Design review of a minibinder against a Verrucomicrobium response regulator

This site on a Verrucomicrobium response regulator poses a mixed chemical problem. Nonpolar side chains lie exposed along a helix, bordered by charged residues and polar loops, so a binder has to cover a greasy surface while compensating the polar groups it strips of water.

The target, which may be one domain of the full protein: MPVTSFPPLDQHVVSIAVVDDHSIICAVFRSIAEDTPGLTFAWSAPDVRQGAAALQRELPDLLVVDVNLPDGSGYELARQALQEHRSLKVLVVSTNEGRVYSEQAHKAGARGFVNKNTSPDELLHAINTIRSGGTYFNPALKEPGLA

The starting binder, 65 residues with two helices joined by a loop: MSEEEEEEEELERRAARLAREYFFAYVQKYREQGREPTDEDIREVEEEILRILEKYLELEKRRRR

Predicted complex (target, then binder):
Amino acid sequence: MPVTSFPPLDQHVVSIAVVDDHSIICAVFRSIAEDTPGLTFAWSAPDVRQGAAALQRELPDLLVVDVNLPDGSGYELARQALQEHRSLKVLVVSTNEGRVYSEQAHKAGARGFVNKNTSPDELLHAINTIRSGGTYFNPALKEPGLA
Amino acid sequence: MSEEEEEEEELERRAARLAREYFFAYVQKYREQGREPTDEDIREVEEEILRILEKYLELEKRRRR
Repeated sequence: MPVTSFPPLDQHVVSIAVVDDHSIICAVFRSIAEDTPGLTFAWSAPDVRQGAAALQRELPDLLVVDVNLPDGSGYELARQALQEHRSLKVLVVSTNEGRVYSEQAHKAGARGFVNKNTSPDELLHAINTIRSGGTYFNPALKEPGLA
Repeated sequence: MSEEEEEEEELERRAARLAREYFFAYVQKYREQGREPTDEDIREVEEEILRILEKYLELEKRRRR
């Protein structure tokens, strides 16, 4: 029974979807997913309304959500999506700096927060941490439970 | 999925990889100036990259014919 430690984690395909009104950011995550064993790209949407509709048609394993969307808050989209879909995992991204934004993402139920302009290595590290059941907040949350 | 849709998907994957390369190259230039790009800066970079990728996609479609 315990042979699961030998099959690579990349045998568990994790689908990623992105909600961001910057198409270049959606393309970045698509590229990361397509270049990473064990990841696949499900869909992207440019705003809250279309993201919510896409979630009803195809639920991803990981939803990447921008904080500032043209028709609403990414925090609120994340909160509502997590209420409806208990298995969903969320990574919040933003250009905003400061721990308060990580804390707002955590309060919404997200498994992580990163600056969307970070390096591709950090974006992938956040994704891998979350798909393995962990959390990834940068900046770190106020309390010692880092990660 | 039709054969034409599969070929378009493959080209979109290649375009996304190029977009990633260009995006982070632009981010590096902002950092060399000592700052992080804002949402507005990303919009400007996006417009330039999409113009480059549109030309790339047009040339690739011609080459494949």

All structures here are computed, and every effect on binding is a judgment drawn from a prediction model's rating of the interface, with nothing measured. Each step makes replacements in the template, meaning the best binder so far.

The first step combines A16R, R20K and E46K. On the binder's first helix, A16 grazes target S31, while R20 lies against target V28, hydrogen-bonds to S31 and forms a salt bridge with D35. On the second helix, E46 contacts target H22, S23 and I24, hydrogen-bonding to the last two. Predicted affinity is far lower, and the template stands. The model cannot place this variant reliably. Lysine cannot accept hydrogen bonds as glutamate does, which may matter at position 46, but the three effects cannot be separated.

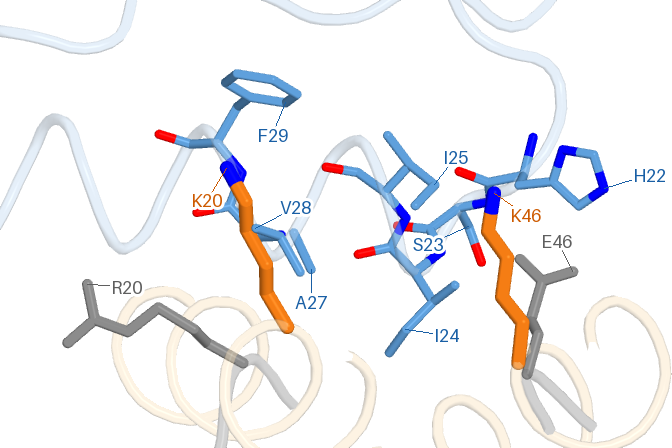
R20K and E46K, overlaid on the earlier pose near target H22, S23, I24 and V28, with old side chains gray, new ones orange and target residues blue. In every panel, a dashed line is a polar contact in that particular model; the description keeps to bonds found in a majority of the models.

Next comes A16L alone, at the alanine that grazes target S31. The variant is a far better predicted binder and becomes the template. L16 rests against target A27 and R30, probably burying nonpolar surface that alanine is too short to reach.

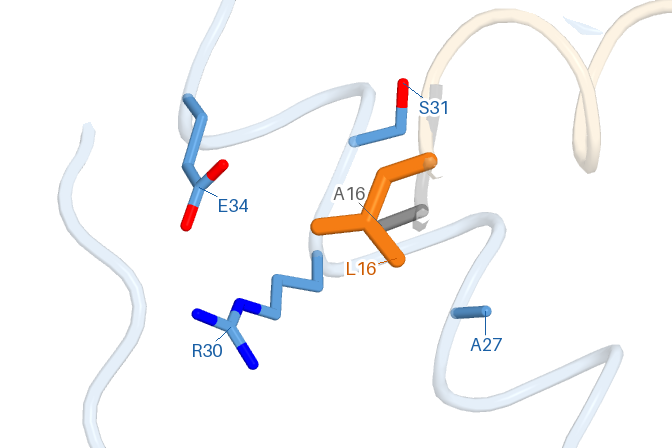
A16L beside target A27, R30, S31 and E34.

D39N, E46S and I49E all fall on the second helix. Binder D39 hydrogen-bonds to target H22 and T95 and pairs with K116, E46 engages target S23 and I24, and I49 leans on target I24. This combination underperforms badly in silico and is dropped. N39 loses the salt bridge, S46 bonds to the backbone of target I24 but no longer to S23, and E49 sets a charge against that same nonpolar isoleucine. Any of these could contribute.

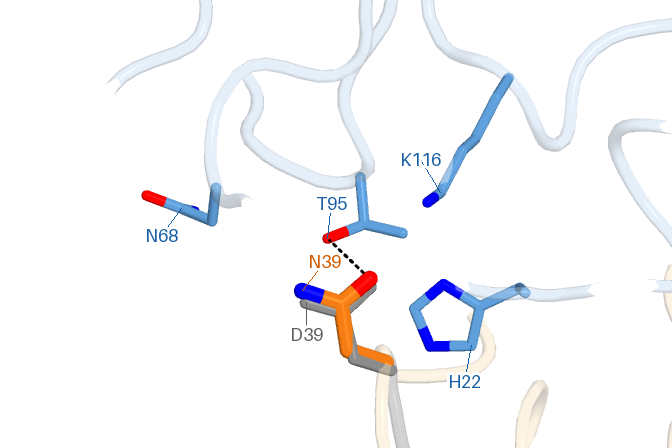
D39N with target H22, N68, T95 and K116.

Another step joins R17N, A19L and D39Q. Binder R17 forms a salt bridge with target D35, A19 brushes target I24, and D39 meets target H22, T95 and K116. By the model, the variant is much less likely to bind, so it is discarded. No dependable pose emerges, though removing the charged partners of two salt bridges is a plausible cause.

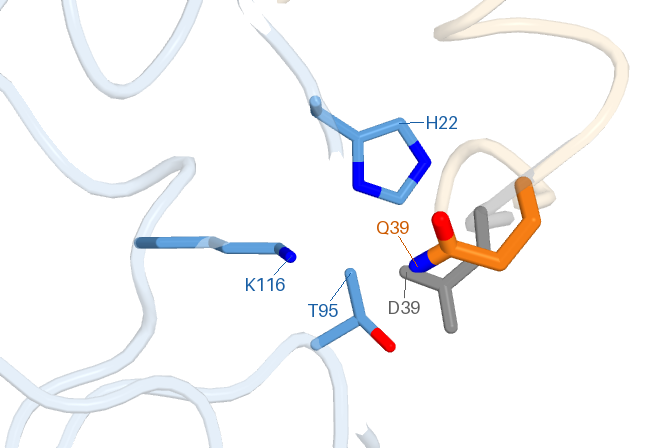
D39Q, overlaid on the earlier pose, with target H22, T95 and K116.

F24Y adds a hydroxyl to a first-helix ring seated against target V28, T118, S119 and P120. It is predicted to be neutral, and F24 stays. Tyrosine keeps those contacts and hydrogen-bonds to the backbone of target T118, while binder R31 loses its own bond there. The shared ring seems to be what counts.

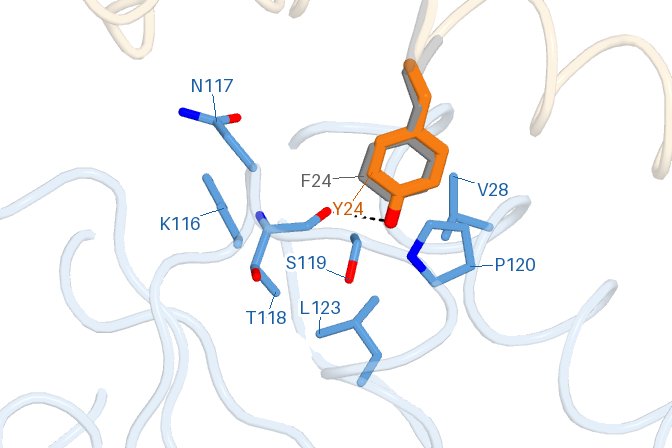
F24Y among target V28, T118, S119 and P120.

E36L, R43S and E46N follow. E36, in the binder's loop, sits near the like charge of target E97. R43 pairs with target D21 and bonds to H22, and E46 engages target S23 and I24. Predicted affinity is higher, and all three replacements enter the template. L36 lies against target T95, N96, E97, N115 and N117. S43 keeps a hydrogen bond to target H22 without the salt bridge, and N46 bonds to the backbone of target S23 and I24. Trading repulsion for packing at position 36 is a likely reason, though it is not tested alone.

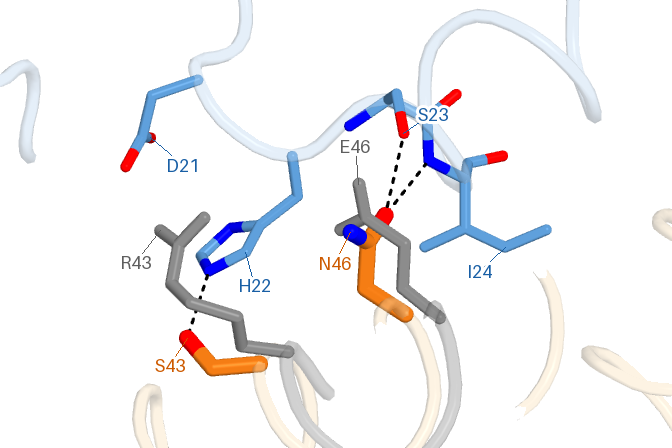
E46N and R43S with target D21, H22, S23 and I24.

The next replacements are E9R, P37M and I42L. Binder E9 has no lasting contact, P37 in the loop touches target N117, and I42 rests on target H22 and I25. The variant outperforms the template in silico and takes its place. R9 stays clear of the target, the M37 backbone hydrogen-bonds to target N117, and L42 extends its reach to target K116. Binder L50 also meets target I24, while F24 and R31 shed some contacts. A better fit around the loop and second helix may account for the gain.

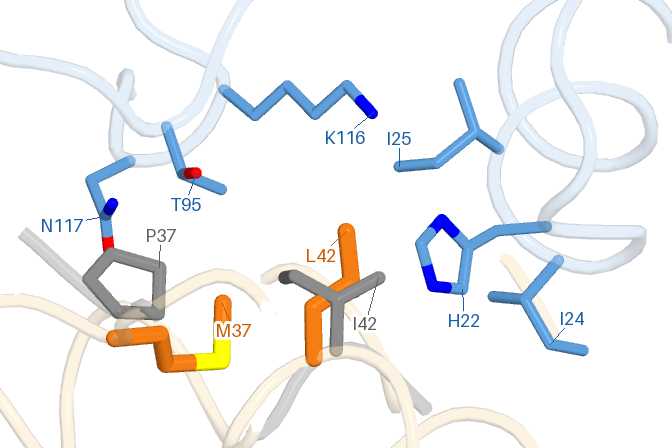
I42L and P37M near target H22, I25, K116 and N117.

A15V changes a first-helix residue with no stable contact on the target. Predicted affinity is about the same, and alanine is kept. Valine finds no partner either, which probably explains the indifference.

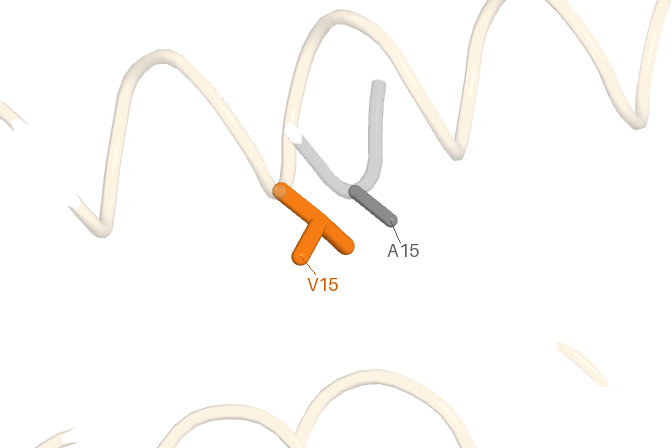
A15V, with no target residue near enough to draw.

L16F, F24D and L53H are tried together. Binder L16 now covers target A27, R30 and S31, F24 spans target V28 and T118 through P120, and L53 skims target I24. The result is a poorer predicted binder and is set aside. F16 still reaches target A27 and R30, H53 makes no steady contact, and D24 retains only target P120. Swapping a well-packed ring for a small charged group is the likeliest cost, although the other replacements may share in it.

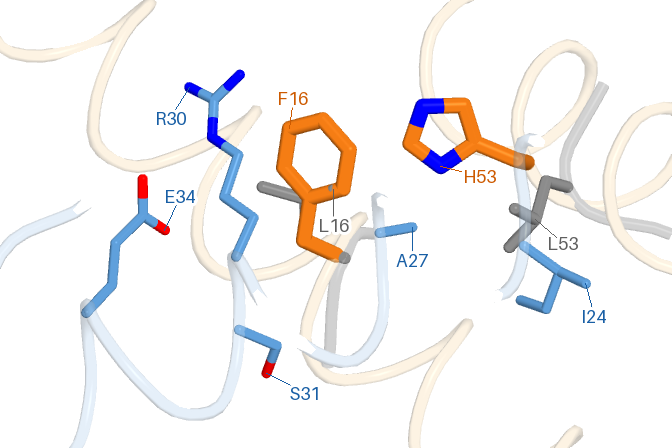
L16F and L53H with target I24, A27, R30 and S31.

The following step brings R31A, T38N and L50M. Binder R31 hydrogen-bonds to the backbone of target N117, T38 in the loop just reaches target T95, and L50 touches target I24. The set performs on a par with the template in silico and is not adopted. A31 loses the bond, N38 remains marginal, and M50 shifts to target S23. Either the arginine's bond is worth little, or something offsets it, such as a new contact between binder L42 and target T95.

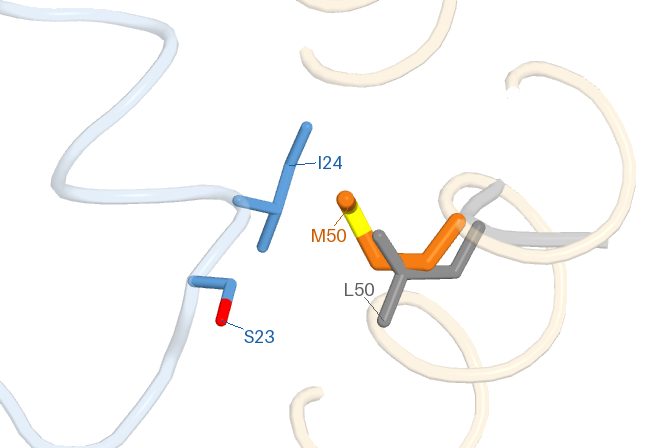
L50M beside target S23 and I24.

Q28R puts a positive charge at a first-helix position that does not steadily touch the target. By the model, binding is about as likely as before, and the template is unchanged. The arginine also appears to lie outside the interface.

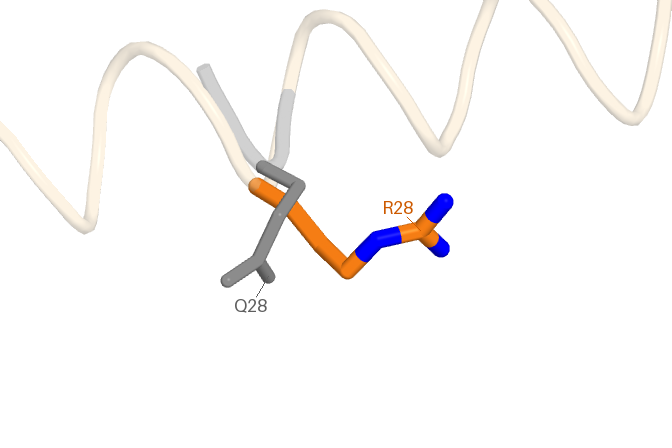
Q28R, with no target residue within drawing distance.

E12Q removes the charge from a first-helix glutamate paired with target R30. The replacement is predicted to be neutral, and E12 remains. Q12 has no persistent contact, suggesting that this salt bridge adds little, as is common for ion pairs exposed to water.

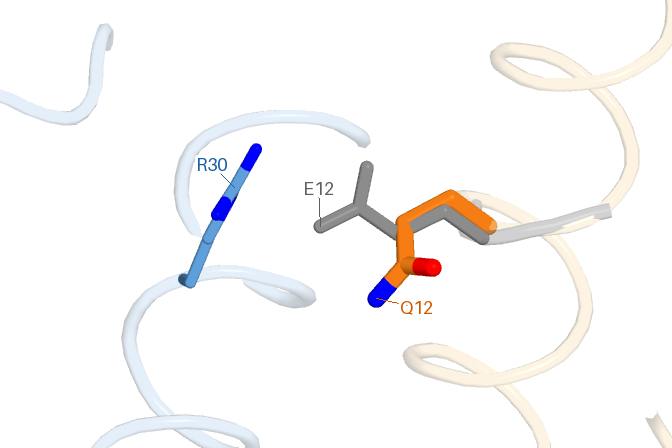
E12Q with target R30.

E12R, F23G and N46D come next. Binder E12 pairs with target R30, F23 covers target I24, I25 and V28, and N46 bonds to the backbone of target S23 and I24. Together they are predicted to be strongly deleterious, and none is kept. R12 gains a salt bridge to target E34 but sits near the like charge of R30, and D46 preserves the backbone bonds. G23 loses all of the ring's contacts, and binder F24 comes away from target V28. Lost nonpolar packing, with glycine's tendency to loosen a helix, is the probable explanation, but F23G is not isolated.

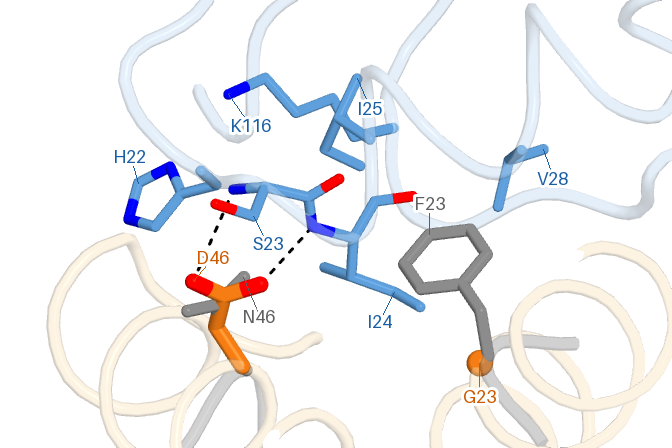
N46D and F23G with target H22, S23, I24, I25 and V28.

T38N is then made alone, at the loop residue that just reaches target T95. Predicted affinity hardly moves, and threonine stays. Asparagine makes the same glancing contact, apparently too slight to matter.

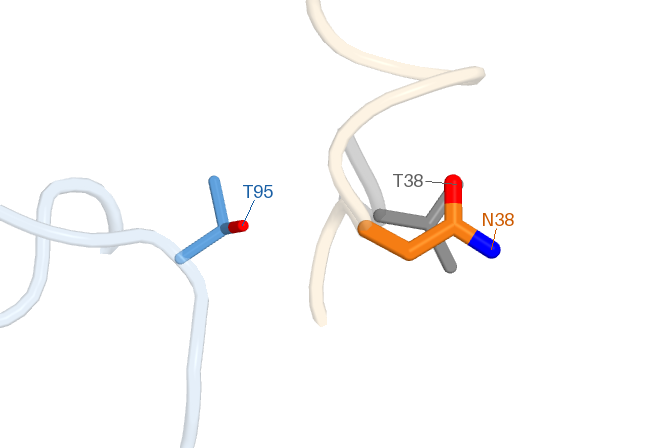
T38N near target T95.

S2T, E12Q and L50M share a step. Binder S2 has no regular partner, E12 pairs with target R30, and L50 lies on target I24. The variant is a comparable predicted binder and is not carried forward. T2 remains unengaged, Q12 only brushes target R30, and M50 touches target S23 and I24. Methionine seems able to stand in for leucine here.

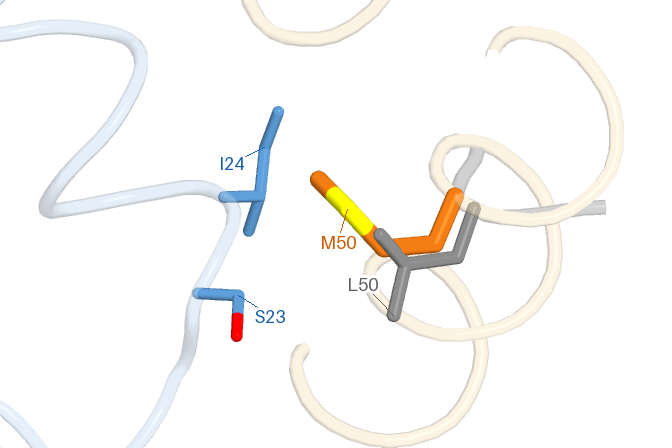
L50M with target S23 and I24.

R51A shortens a second-helix residue that has no consistent contact with the target. It is predicted to be neutral, and the template holds. Alanine makes no contact either, so the position probably plays little part in the interface.

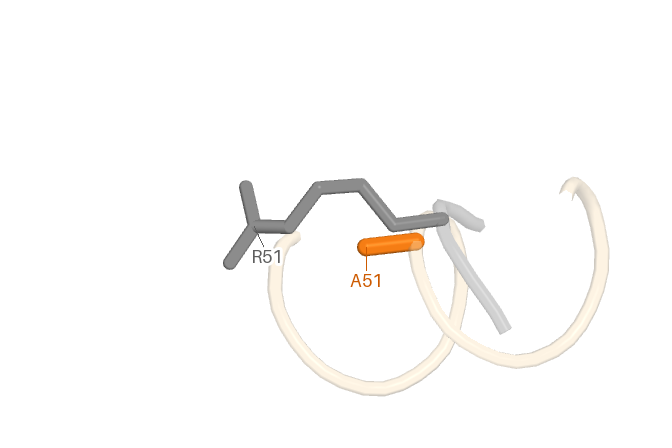
R51A, with no target residue close enough to show.

The best design carries E9R, A16L, E36L, P37M, I42L, R43S and E46N. It is a far better predicted binder than the start, and its interface is modelled with confidence.

Its sequence: MSEEEEEERELERRALRLAREYFFAYVQKYREQGRLMTDEDLSEVNEEILRILEKYLELEKRRRR

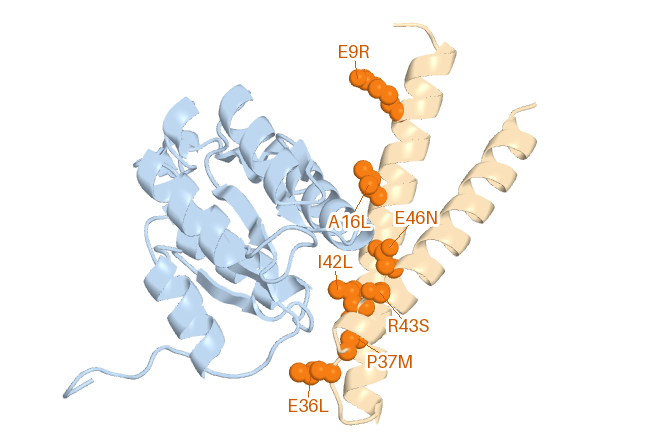
The final complex, with the target pale blue, the binder pale orange and side chains that differ from the start as orange spheres.

The predictions favor nonpolar cover along the target's helix. Leucine at binder position 16, against target A27, R30 and S31, is the only gain traced to a single replacement. Aromatic rings appear to suit binder position 23, over target I24, I25 and V28, and position 24, between target V28 and P120, where tyrosine serves as well as phenylalanine. Binder L42, I49 and L50 extend that cover.

Around this core, the favored design has leucine at position 36 beside target E97, backbone hydrogen bonding from position 37 to target N117, serine at 43 bonding to target H22, and asparagine at 46 bonding to the backbone of target S23 and I24. It keeps R17 and R20 against target D35. The evidence for all of these comes from combined replacements. Binder D39 is less clear: both steps that replace it fare very poorly in silico, yet it is not among the final interface contacts. Positions 2, 12, 15, 28, 31, 38, 50 and 51 each tolerate a replacement with no predicted gain.

With the same caution about combined replacements, the predictions argue against removing either aromatic ring, placing acids against nonpolar target surface at binder positions 24 or 49, and putting a positive charge at 46.